Nanobody mutations against a glycosyltransferase family 2 protein from Corallococcus carmarthensis

Target, glycosyltransferase family 2 protein: MSNPTPKRPRVSVVIPAFNVERYLGAALASALGQTVEDVEVVVVDDGSTDGTVAVARGQGDARVRVFENERNQGPARTRNVAIEQARGEWIAILDADDWWKQDRLERLLGNRPANDVP

Starting nanobody, numbered sequentially along the chain: EVQLVESGGGLVQAGGSLRLSCVASGITIKGRLLAWYRQPPGNERDWVATIAPKGTFYADSVKGRFTVSRDNAKNTLYLQMNSLEPEDTATYYCWDFDAEIWGQGTLVTVSS

In silico complex, binder last:
């Protein structure tokens, strides 16, 4: 008789961010608008000097968690910080200046058609 | 074959309102991730708003003044713009994330 494990998000979308105030809103919207709804979005700001943190914190969606490095530590470290904070069963990385097609996470979690992708 | 056609732009005084429309063909907008962007004169395109099946998202500069919505029966995306300011002057575009296609844009000019 085992108890079920505590629930956690199906996917953590990890977004390392640095000086991306112009792009981050669209990236966040695409992650939060995925067909897979059981997600959290983990934004780690790498010491931005523009409005990046304000964009991240202003989304008003409870699934968004925002962390700030005290100073710029570079993209690799910032990504690792985001991964360390992630609570999901799966981790998907989204660049703060990019966006996803609506079914991106669904395709990653299920069987996908063969694609010309190495 | 996928087309997005924006309309509803024009000249409006500060404090006024406009509703922009984006009529889609070649796709059905129900359940899709769609966005509005705008390009102020001499500047890059800026994200304005996104509508998803279960949520809407807004840039800080328009939050509380703009509302994105859709009418599935008319296959049309809307942007209701209230309390318009001169800095809202731009060409407005709709965007479909899956098809990666822009419309031709509709110009909004807000005068003081």
């Amino acid at each position: 008789m085992s108890n079920p494990t505590p629930k956690r998000p199906r996917v953590s979308v990890v977004i390392p961010a640095f000086n991306v105030e112009r792009y981050l809103g669209a990236a966040l919207a695409s992650a939060l608008g995925q067909t897979v709804e059981d997600v959290e979005v983990v934004v780690v700001d790498d010491g931005s000097t523009d409005g990046t943190v304000a964009v991240a914190r202003g989304q008003g969606d409870a699934r968004v968690r925002v962390f700030e490095n005290e100073r710029n530590q570079g993209p690799a470290r910032t990504r690792n910080v985001a991964i360390e904070q992630a609570r999901g069963e799966w981790i998907a990385i989204l660049d703060a200046d990019d966006w996803w097609k609506q079914d991106r996470l669904e395709r990653l979690l299920g069987n996908r058609p063969a694609n010309d992708v190495p | 074959e996928v087309q997005l056609v924006e309309s509803g732009g024009g000249l409006v005084q500060a404090g006024g309102s406009l509703r922009l429309s984006c009529v889609a063909s070649g796709i059905t907008i129900k359940g899709r991730l769609l966005a509005w962007y705008r390009q102020p004169p001499g500047n890059e395109r800026d994200w304005v708003a996104t509508i998803a099946p279960k949520g809407t998202f807004y840039a800080d500069s328009v939050k509380g003044r703009f509302t994105v919505s859709r009418d599935n029966a008319k296959n049309t995306l809307y942007l209701q713009m209230n309390s318009l300011e001169p800095e809202d002057t731009a060409t407005y575009y709709c965007w479909d994330f899956d098809a990666e296609i822009w419309g031709q844009g509709t110009l909004v000019t807000v005068s003081s």

Every structure here is a computed model, and every effect is called from a structure prediction model's own interface score, with no laboratory measurement behind it.

1. The first design carries Arg32Glu in CDR1 and Phe57Ile in CDR2. It is inferior by the score, so the starting nanobody remains the baseline. Arg32 makes only slight contact with the target's Gln102, and Glu32 makes no lasting contact at all. Phe57 lies against target Ala29 and Leu32; Ile57 keeps Ala29, gives up Leu32 and reaches target Leu28 and Gln59 instead. The neighboring Leu33 of the binder also loses its backbone hydrogen bond to target Gln102. A likely factor is that isoleucine lacks the flat aromatic face of phenylalanine, but the two mutations came together and their effects cannot be separated.

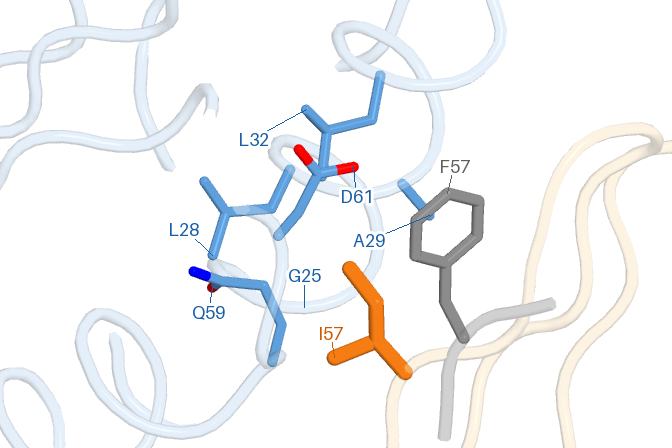
Close-up of Phe57Ile, with the old side chain in gray, the new one in orange and target residues Gly25, Leu28, Ala29, Leu32, Gln59 and Asp61 in blue. These views use one predicted model apiece and draw its polar contacts as dashes; the text follows the consensus of the predictions, so the two can differ.

2. Gly31Ser in CDR1 is combined with Lys54His in CDR2. The calculation favors this design, and it becomes the new baseline. At position 31 the contact does not change: the binder's backbone hydrogen-bonds to target Gln102 with either residue. At position 54, lysine forms a salt bridge with target Glu37 and lies against it, whereas histidine replaces the salt bridge with a hydrogen bond and keeps the packing. Histidine probably suits this spot because its ring can be polar and still offer a flat surface to Glu37. Neither mutation was modelled alone, so the gain belongs to the pair.

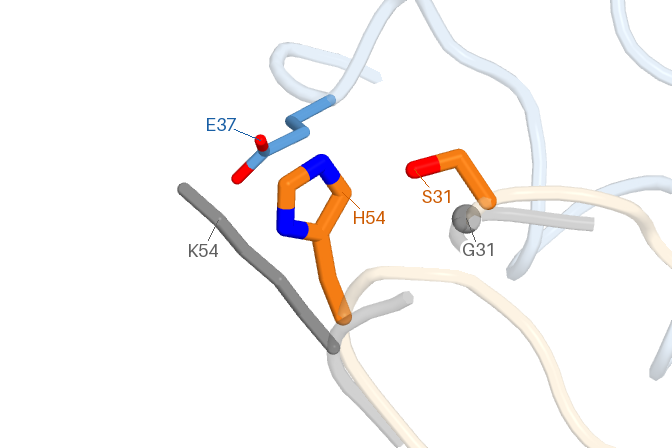
Close-up of Lys54His and Gly31Ser, with target residue Glu37.

3. Asp98Asn is a single mutation in CDR3. It is predicted to strengthen binding, and asparagine is carried forward. The side chain of Asp98 hydrogen-bonds to the backbone of target Gln102, and Asn98 preserves that bond. What disappears is a hydrogen bond from the binder's own backbone at this position to target Lys101. Asparagine is close to aspartate in size but uncharged, which may be a better match for a neutral backbone partner. The contacts by themselves do not account for the improvement, since one is lost and none is gained.

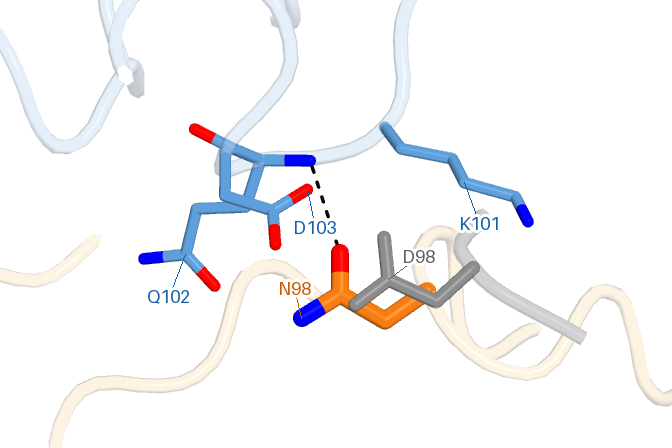
Close-up of Asp98Asn, with target residues Lys101, Gln102 and Asp103.

4. Trp95Ile replaces a large aromatic residue in CDR3 with a smaller aliphatic one. The score hardly distinguishes this design from the baseline, which stays in place. Trp95 lies against the target's Trp99, and so does Ile95. Elsewhere, the binder's Glu44 gains a backbone hydrogen bond to target Arg22, and Asn98 gains packing and a further hydrogen bond with target Gln102. The simplest inference is that this edge of Trp99 asks for a hydrophobic neighbor, not specifically an aromatic one.

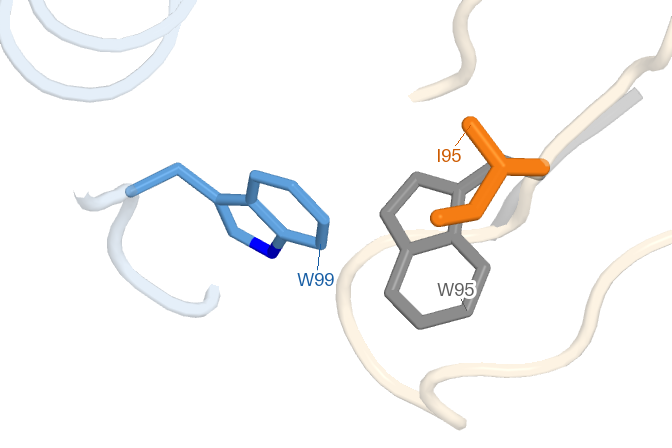
Close-up of Trp95Ile, with target residue Trp99.

5. Leu33Phe in CDR1 and Phe97Tyr in CDR3 are made together. By the calculation the design is level with the baseline, and it is not carried forward. Leu33 rests on target Ser30 and Gln102 and hydrogen-bonds to Gln102 through its backbone. Phe33 retains all of this and extends to target Gly33 and Lys101. Tyr97 still meets target Trp99 but no longer touches target Ser30. Around them, the binder's Trp47 gains contact with target Ala29, and its Ala52 and Phe57 reach target Gly33. Phenylalanine appears to fit here because it is hydrophobic like leucine, although its extra contacts bring no predicted advantage.

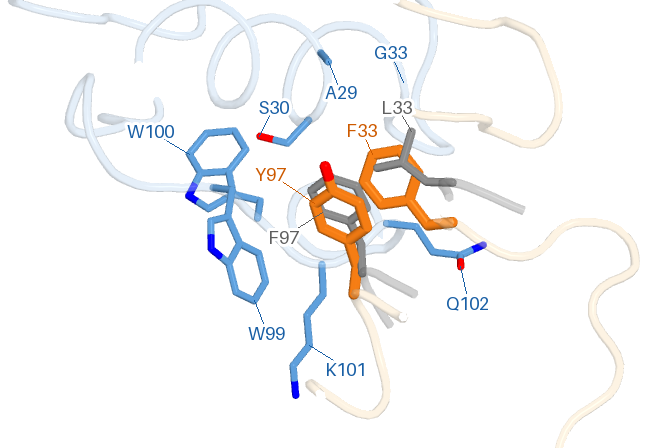
Close-up of Leu33Phe and Phe97Tyr, with target residues Ala29, Ser30, Gly33, Trp99, Trp100, Lys101 and Gln102.

6. This design has three mutations: Ser31Ala and Leu33Asp in CDR1, and Phe57Val in CDR2. It is far inferior by the score, and the baseline is unchanged. The model no longer places the nanobody on the target with any confidence, so no new contacts can be read. In the baseline, Ser31 and Leu33 both hydrogen-bond to target Gln102 through their backbones, Leu33 also packs against target Ser30 and Gln102, and Phe57 covers target Ala29 and Leu32. Placing a negative charge where leucine made hydrophobic contact is a plausible cause, but the smaller Val57 may contribute, and the three effects are not isolated.

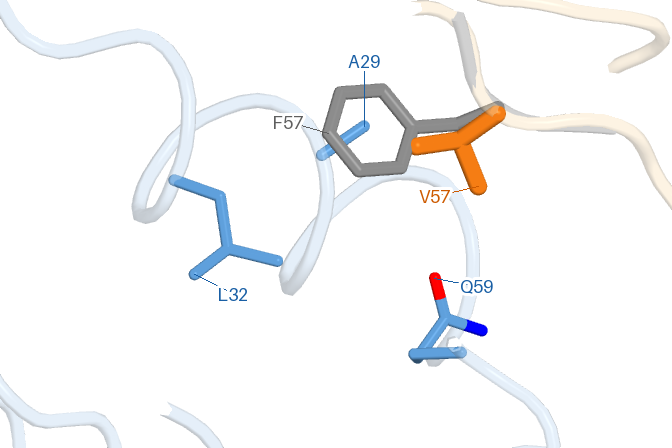
Close-up of Phe57Val laid onto the earlier design's pose, with target residues Ala29, Leu32 and Gln59.

7. Leu33Phe appears again, now with Glu100Gln in CDR3. The design is disfavored by the calculation and is set aside. Phe33 makes the same broad contacts as before, with target Ser30, Gly33, Lys101 and Gln102. Glu100 in the baseline touches target Trp99 and Lys101 and forms a salt bridge with Lys101; Gln100 keeps only Trp99. The binder's Phe97 also loses target Ser30. Glutamine is nearly the same size as glutamate but has no charge to offer a lysine. Since Phe33 was tolerated alongside Tyr97, suspicion falls on Gln100, though this pair does not prove it.

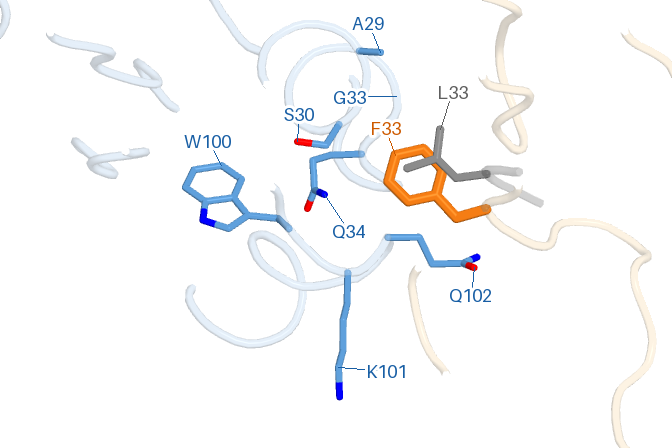
Close-up of Leu33Phe, with target residues Ala29, Ser30, Gly33, Gln34, Trp100, Lys101 and Gln102.

8. Phe57Leu in CDR2 is paired with Glu100Gly in CDR3. Binding is predicted to weaken, and the baseline holds. Leu57 keeps target Ala29 and Leu32 and adds Leu28 and Gln59, so position 57 loses no partner. Gly100, by contrast, has no lasting contact with the target, where Glu100 had packed against Trp99 and Lys101 and bridged to Lys101. Glycine has no side chain with which to replace those interactions, which may explain much of the loss. A contribution from Leu57 cannot be excluded.

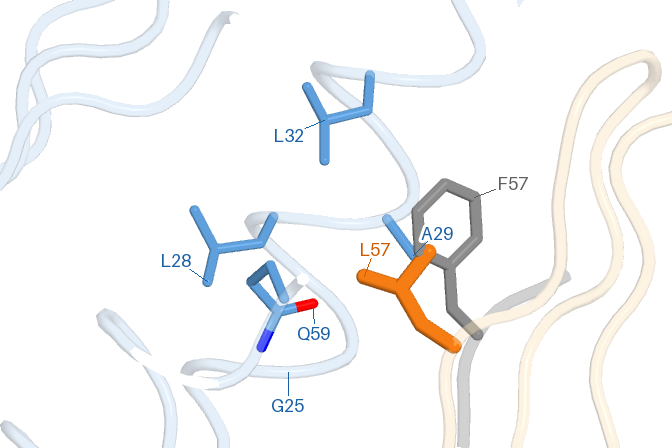
Close-up of Phe57Leu, with target residues Gly25, Leu28, Ala29, Leu32 and Gln59.

9. Phe57Met in CDR2 is joined by Asn98Phe in CDR3. The score puts this design far below the baseline, which is retained. The predicted complex is too uncertain to give reliable contacts for either new residue. What is at stake is clear from the baseline: Phe57 against target Ala29 and Leu32, and the Asn98 side chain hydrogen-bonded to the backbone of target Gln102. Phenylalanine cannot make that side-chain hydrogen bond, a probable part of the problem, but the share due to Met57 is unknown.

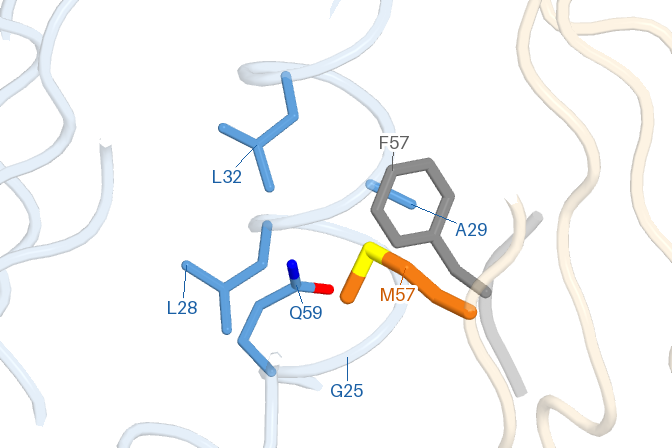
Close-up of Phe57Met, with target residues Gly25, Leu28, Ala29, Leu32 and Gln59.

10. Glu100Phe stands alone in CDR3. It is inferior by the score, and glutamate stays. Phe100 remains against target Lys101 but gives up both the salt bridge to it and the contact with target Trp99. The binder's Asn98 gains a hydrogen bond to the side chain of target Gln102, which evidently does not compensate in the calculation. With no other mutation present, the loss can be assigned to this position, and the missing negative charge beside a lysine is the likeliest reason.

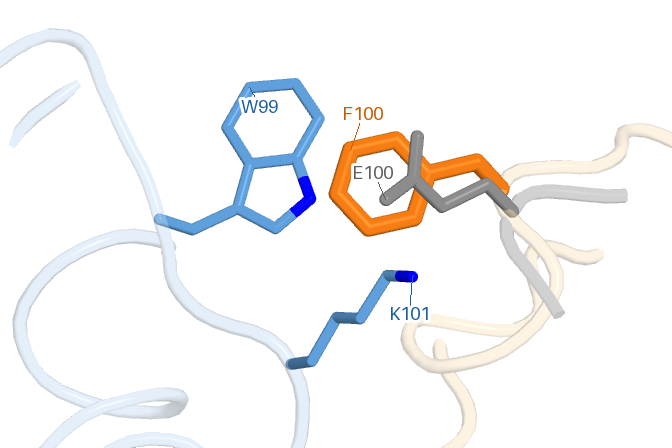
Close-up of Glu100Phe, with target residues Trp99 and Lys101.

11. Leu33Lys is the only change, in CDR1. The calculation disfavors it strongly, and the baseline is kept. Leu33 packs against target Ser30 and Gln102, with a backbone hydrogen bond to Gln102. With Lys33 the model finds no reliable placement of the nanobody, so its contacts cannot be described. A long, charged side chain is probably costly where leucine made close hydrophobic contact, and here the effect belongs to this one residue.

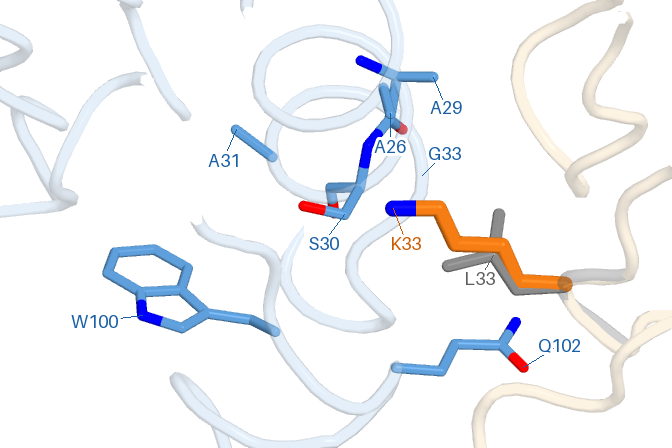
Close-up of Leu33Lys laid onto the earlier design's pose, with target residues Ala26, Ala29, Ser30, Ala31, Gly33, Trp100 and Gln102.

12. Ser31Phe puts a large aromatic residue into CDR1. The score shows no real difference, and serine is retained. The sole contact at this position, a hydrogen bond from the binder's backbone to target Gln102, is present with either residue. Because the backbone does the work, the identity of the side chain seems to matter little here, even across a large change in size.

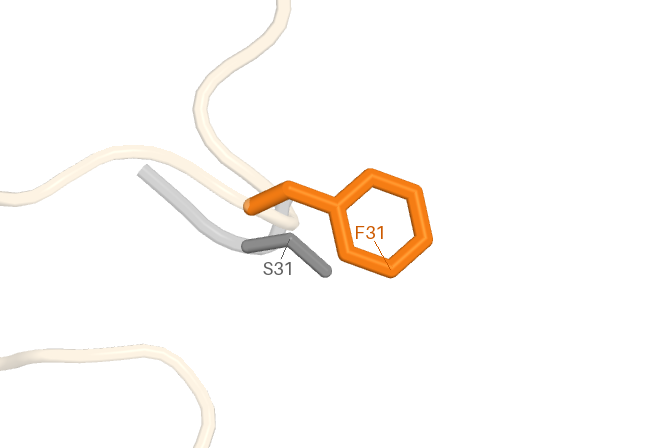
Close-up of Ser31Phe, where no target residue is close enough to be drawn.

13. Arg32Leu changes the next residue of CDR1. The design is about equal to the baseline by the calculation, and arginine remains. Arg32 only grazes target Gln102, and Leu32 does the same. Exchanging a charged side chain for a hydrophobic one costs little in the prediction, which suggests that the arginine's charge is not essential at this position.

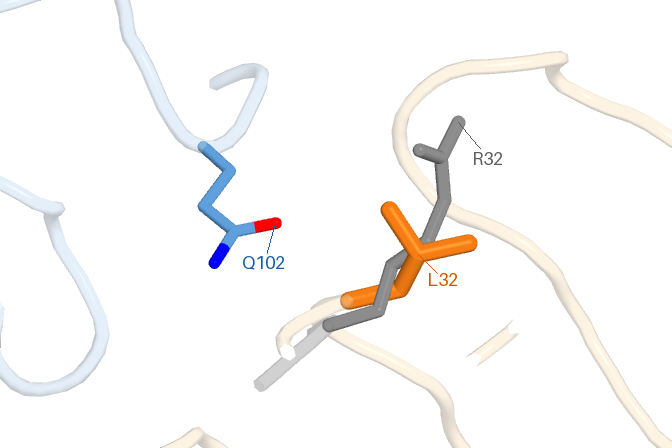
Close-up of Arg32Leu, with target residue Gln102.

14. Ser31Thr and Leu33Arg in CDR1 are combined with Asn98Asp in CDR3. Binding is predicted to weaken greatly, and none of the three is kept. Once more the model gives no dependable position for the nanobody, so the old contacts with target Ser30 and Gln102 have no readable replacements. Arg33 would bring a charge to a site where leucine packs, the most likely source of trouble. Asp98 restores the original residue of the starting design, and its part in the result, like that of Thr31, is not isolated.

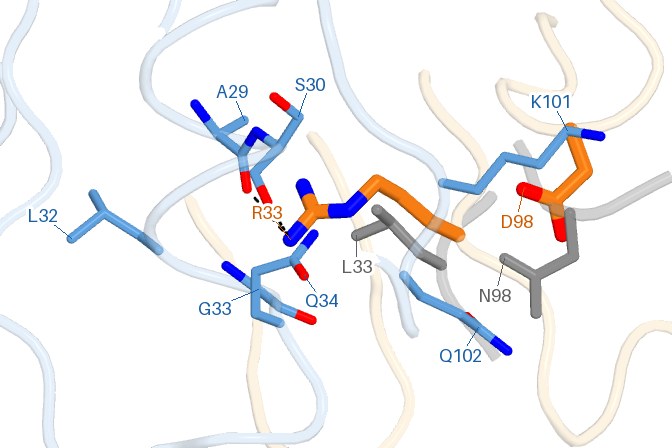
Close-up of Leu33Arg and Asn98Asp, with target residues Ala29, Ser30, Leu32, Gly33, Gln34, Lys101 and Gln102.

15. Arg32Thr puts a small polar residue in CDR1. It is inferior by the score, so arginine stays in the baseline. Thr32 has the same marginal contact with target Gln102 that Arg32 had, and the binder's Asn98 even gains a hydrogen bond to the Gln102 side chain. Nothing in these contacts explains the decline.

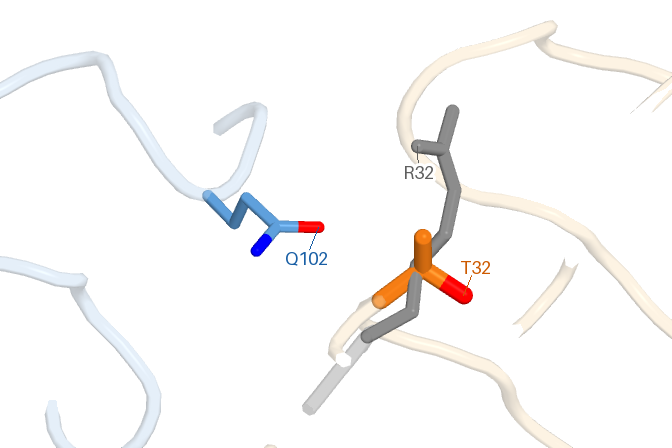
Close-up of Arg32Thr, with target residue Gln102.

16. Phe57Tyr adds a hydroxyl group to the aromatic ring in CDR2. The design is superior by the score and becomes the new baseline. Tyr57 stays against target Ala29 and Leu32, as Phe57 did, and gains a hydrogen bond to target Asp61. The probable benefit is that tyrosine keeps the aromatic surface while giving a nearby acidic residue a polar partner. As a single mutation, it can take the credit for the predicted gain.

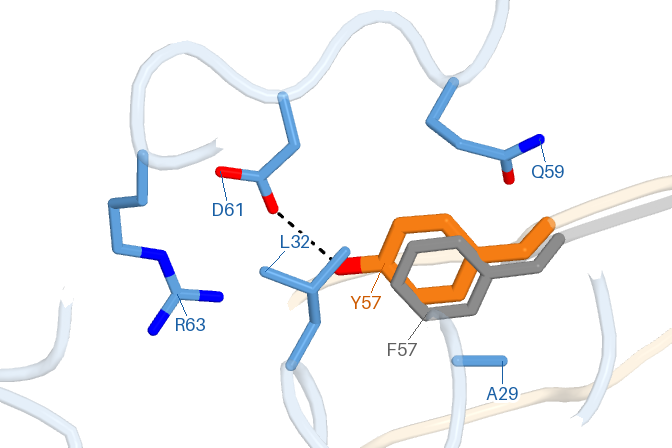
Close-up of Phe57Tyr, with target residues Ala29, Leu32, Gln59, Asp61 and Arg63.

17. Arg32Gly in CDR1 is combined with Tyr57Phe in CDR2, which reverses the previous mutation. The calculation disfavors the pair, and Tyr57 and Arg32 both remain. Gly32 touches target Gln102 as lightly as Arg32 does. Phe57 keeps target Ala29 and Leu32 but loses the hydrogen bond to target Asp61, because phenylalanine has no hydroxyl. That loss is a reasonable explanation in light of the preceding design, though Gly32 may also play a part.

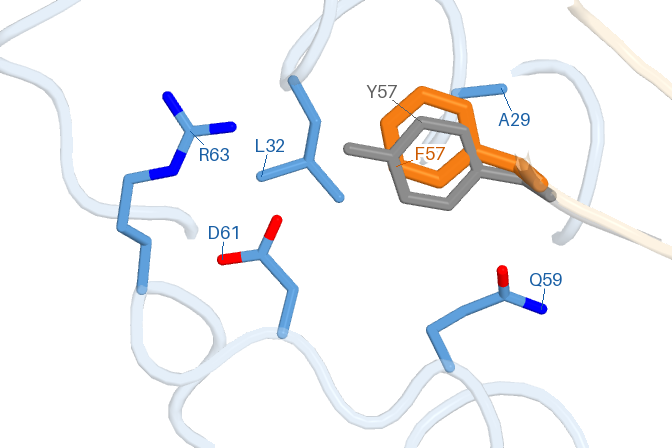
Close-up of Tyr57Phe, with target residues Ala29, Leu32, Gln59, Asp61 and Arg63.

18. Three mutations arrive together: Ile29Val and Lys30Asp in CDR1, and Pro53Arg in CDR2. The design is predicted to strengthen binding, and all three are carried into the baseline. Positions 29 and 30 have no lasting contact with the target before or after. Pro53 lightly touches target Gly33 and Gln102, while Arg53 lightly touches target Glu37. Opposite charges at Arg53 and Glu37 may help, but so slight a contact does not fully explain the gain, and the separate contributions are unknown.

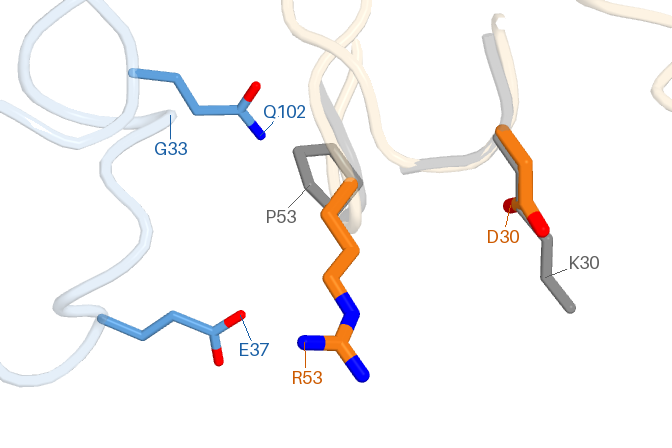
Close-up of Pro53Arg and Lys30Asp, with target residues Gly33, Glu37 and Gln102.

19. Arg32His is a single mutation in CDR1. The design is far inferior by the score, and Arg32 stays. His32 makes the same faint contact with target Gln102 as arginine. The binder's Asn98 loses its hydrogen bond to the Gln102 side chain, which may contribute, but the contacts do not account for so large a drop.

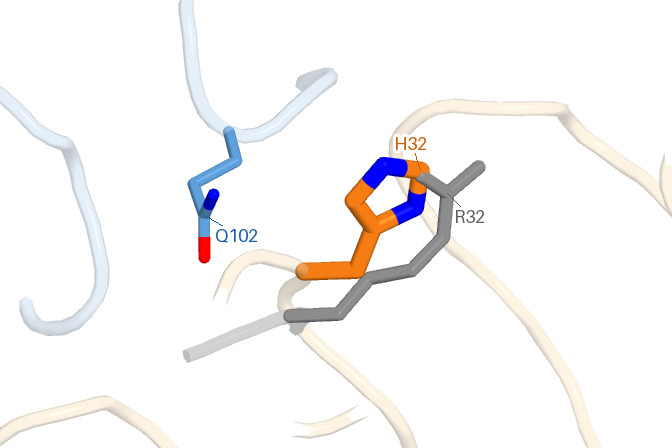
Close-up of Arg32His, with target residue Gln102.

The overall best is the design from paragraph 18, far superior to the starting nanobody by the score. It carries Ile29Val, Lys30Asp, Gly31Ser, Pro53Arg, Lys54His, Phe57Tyr and Asp98Asn.

Final nanobody: EVQLVESGGGLVQAGGSLRLSCVASGITVDSRLLAWYRQPPGNERDWVATIARHGTYYADSVKGRFTVSRDNAKNTLYLQMNSLEPEDTATYYCWDFNAEIWGQGTLVTVSS

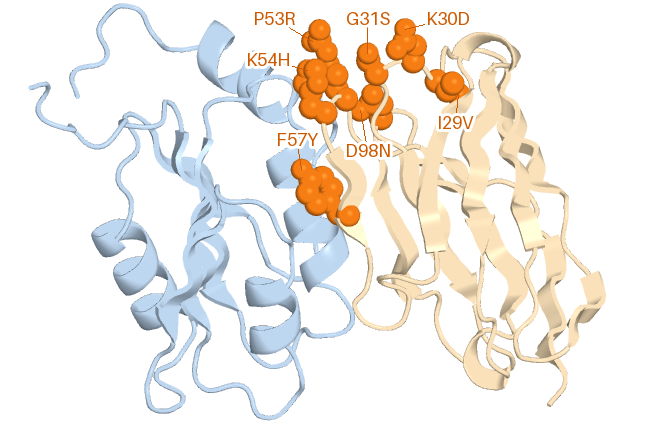
The whole final complex, with the target in pale blue, the binder in pale orange and the side chains that differ from the start shown as orange spheres.

What this target wants, according to the predictions, is a hydrophobic center with polar partners around it. Position 33 of the binder favors an uncharged hydrophobic side chain against target Ser30 and Gln102: leucine serves well, phenylalanine is tolerated in one pairing, and lysine alone is strongly disfavored. The designs with aspartate or arginine there fail too, though in company with other mutations. Position 57 favors tyrosine, which covers target Ala29 and Leu32 and reaches Asp61. Aliphatic replacements appear only in disfavored combinations, so the case against them is suggestive.

In CDR3, position 98 favors asparagine, whose side chain bonds to the backbone of target Gln102. Position 100 favors glutamate near target Lys101; phenylalanine alone is worse, and glutamine and glycine appear only in weaker pairs. The salt bridge is not evident in the final model, however, so its importance remains uncertain. Position 95 needs only a hydrophobic residue against target Trp99. Histidine at position 54 is a good partner for target Glu37, although its benefit was never separated from that of Ser31.

Position 31 works through its backbone and tolerates serine or phenylalanine. Position 32 deserves caution: leucine is tolerated, while threonine and especially histidine are disfavored for reasons the contacts do not reveal. Finally, the framework residues Glu44 and Asp46 form salt bridges with target Arg22, and Trp47 lies against target Gly25 and Ala26. None of these was mutated, so keeping them is a prudent choice, not a demonstrated need.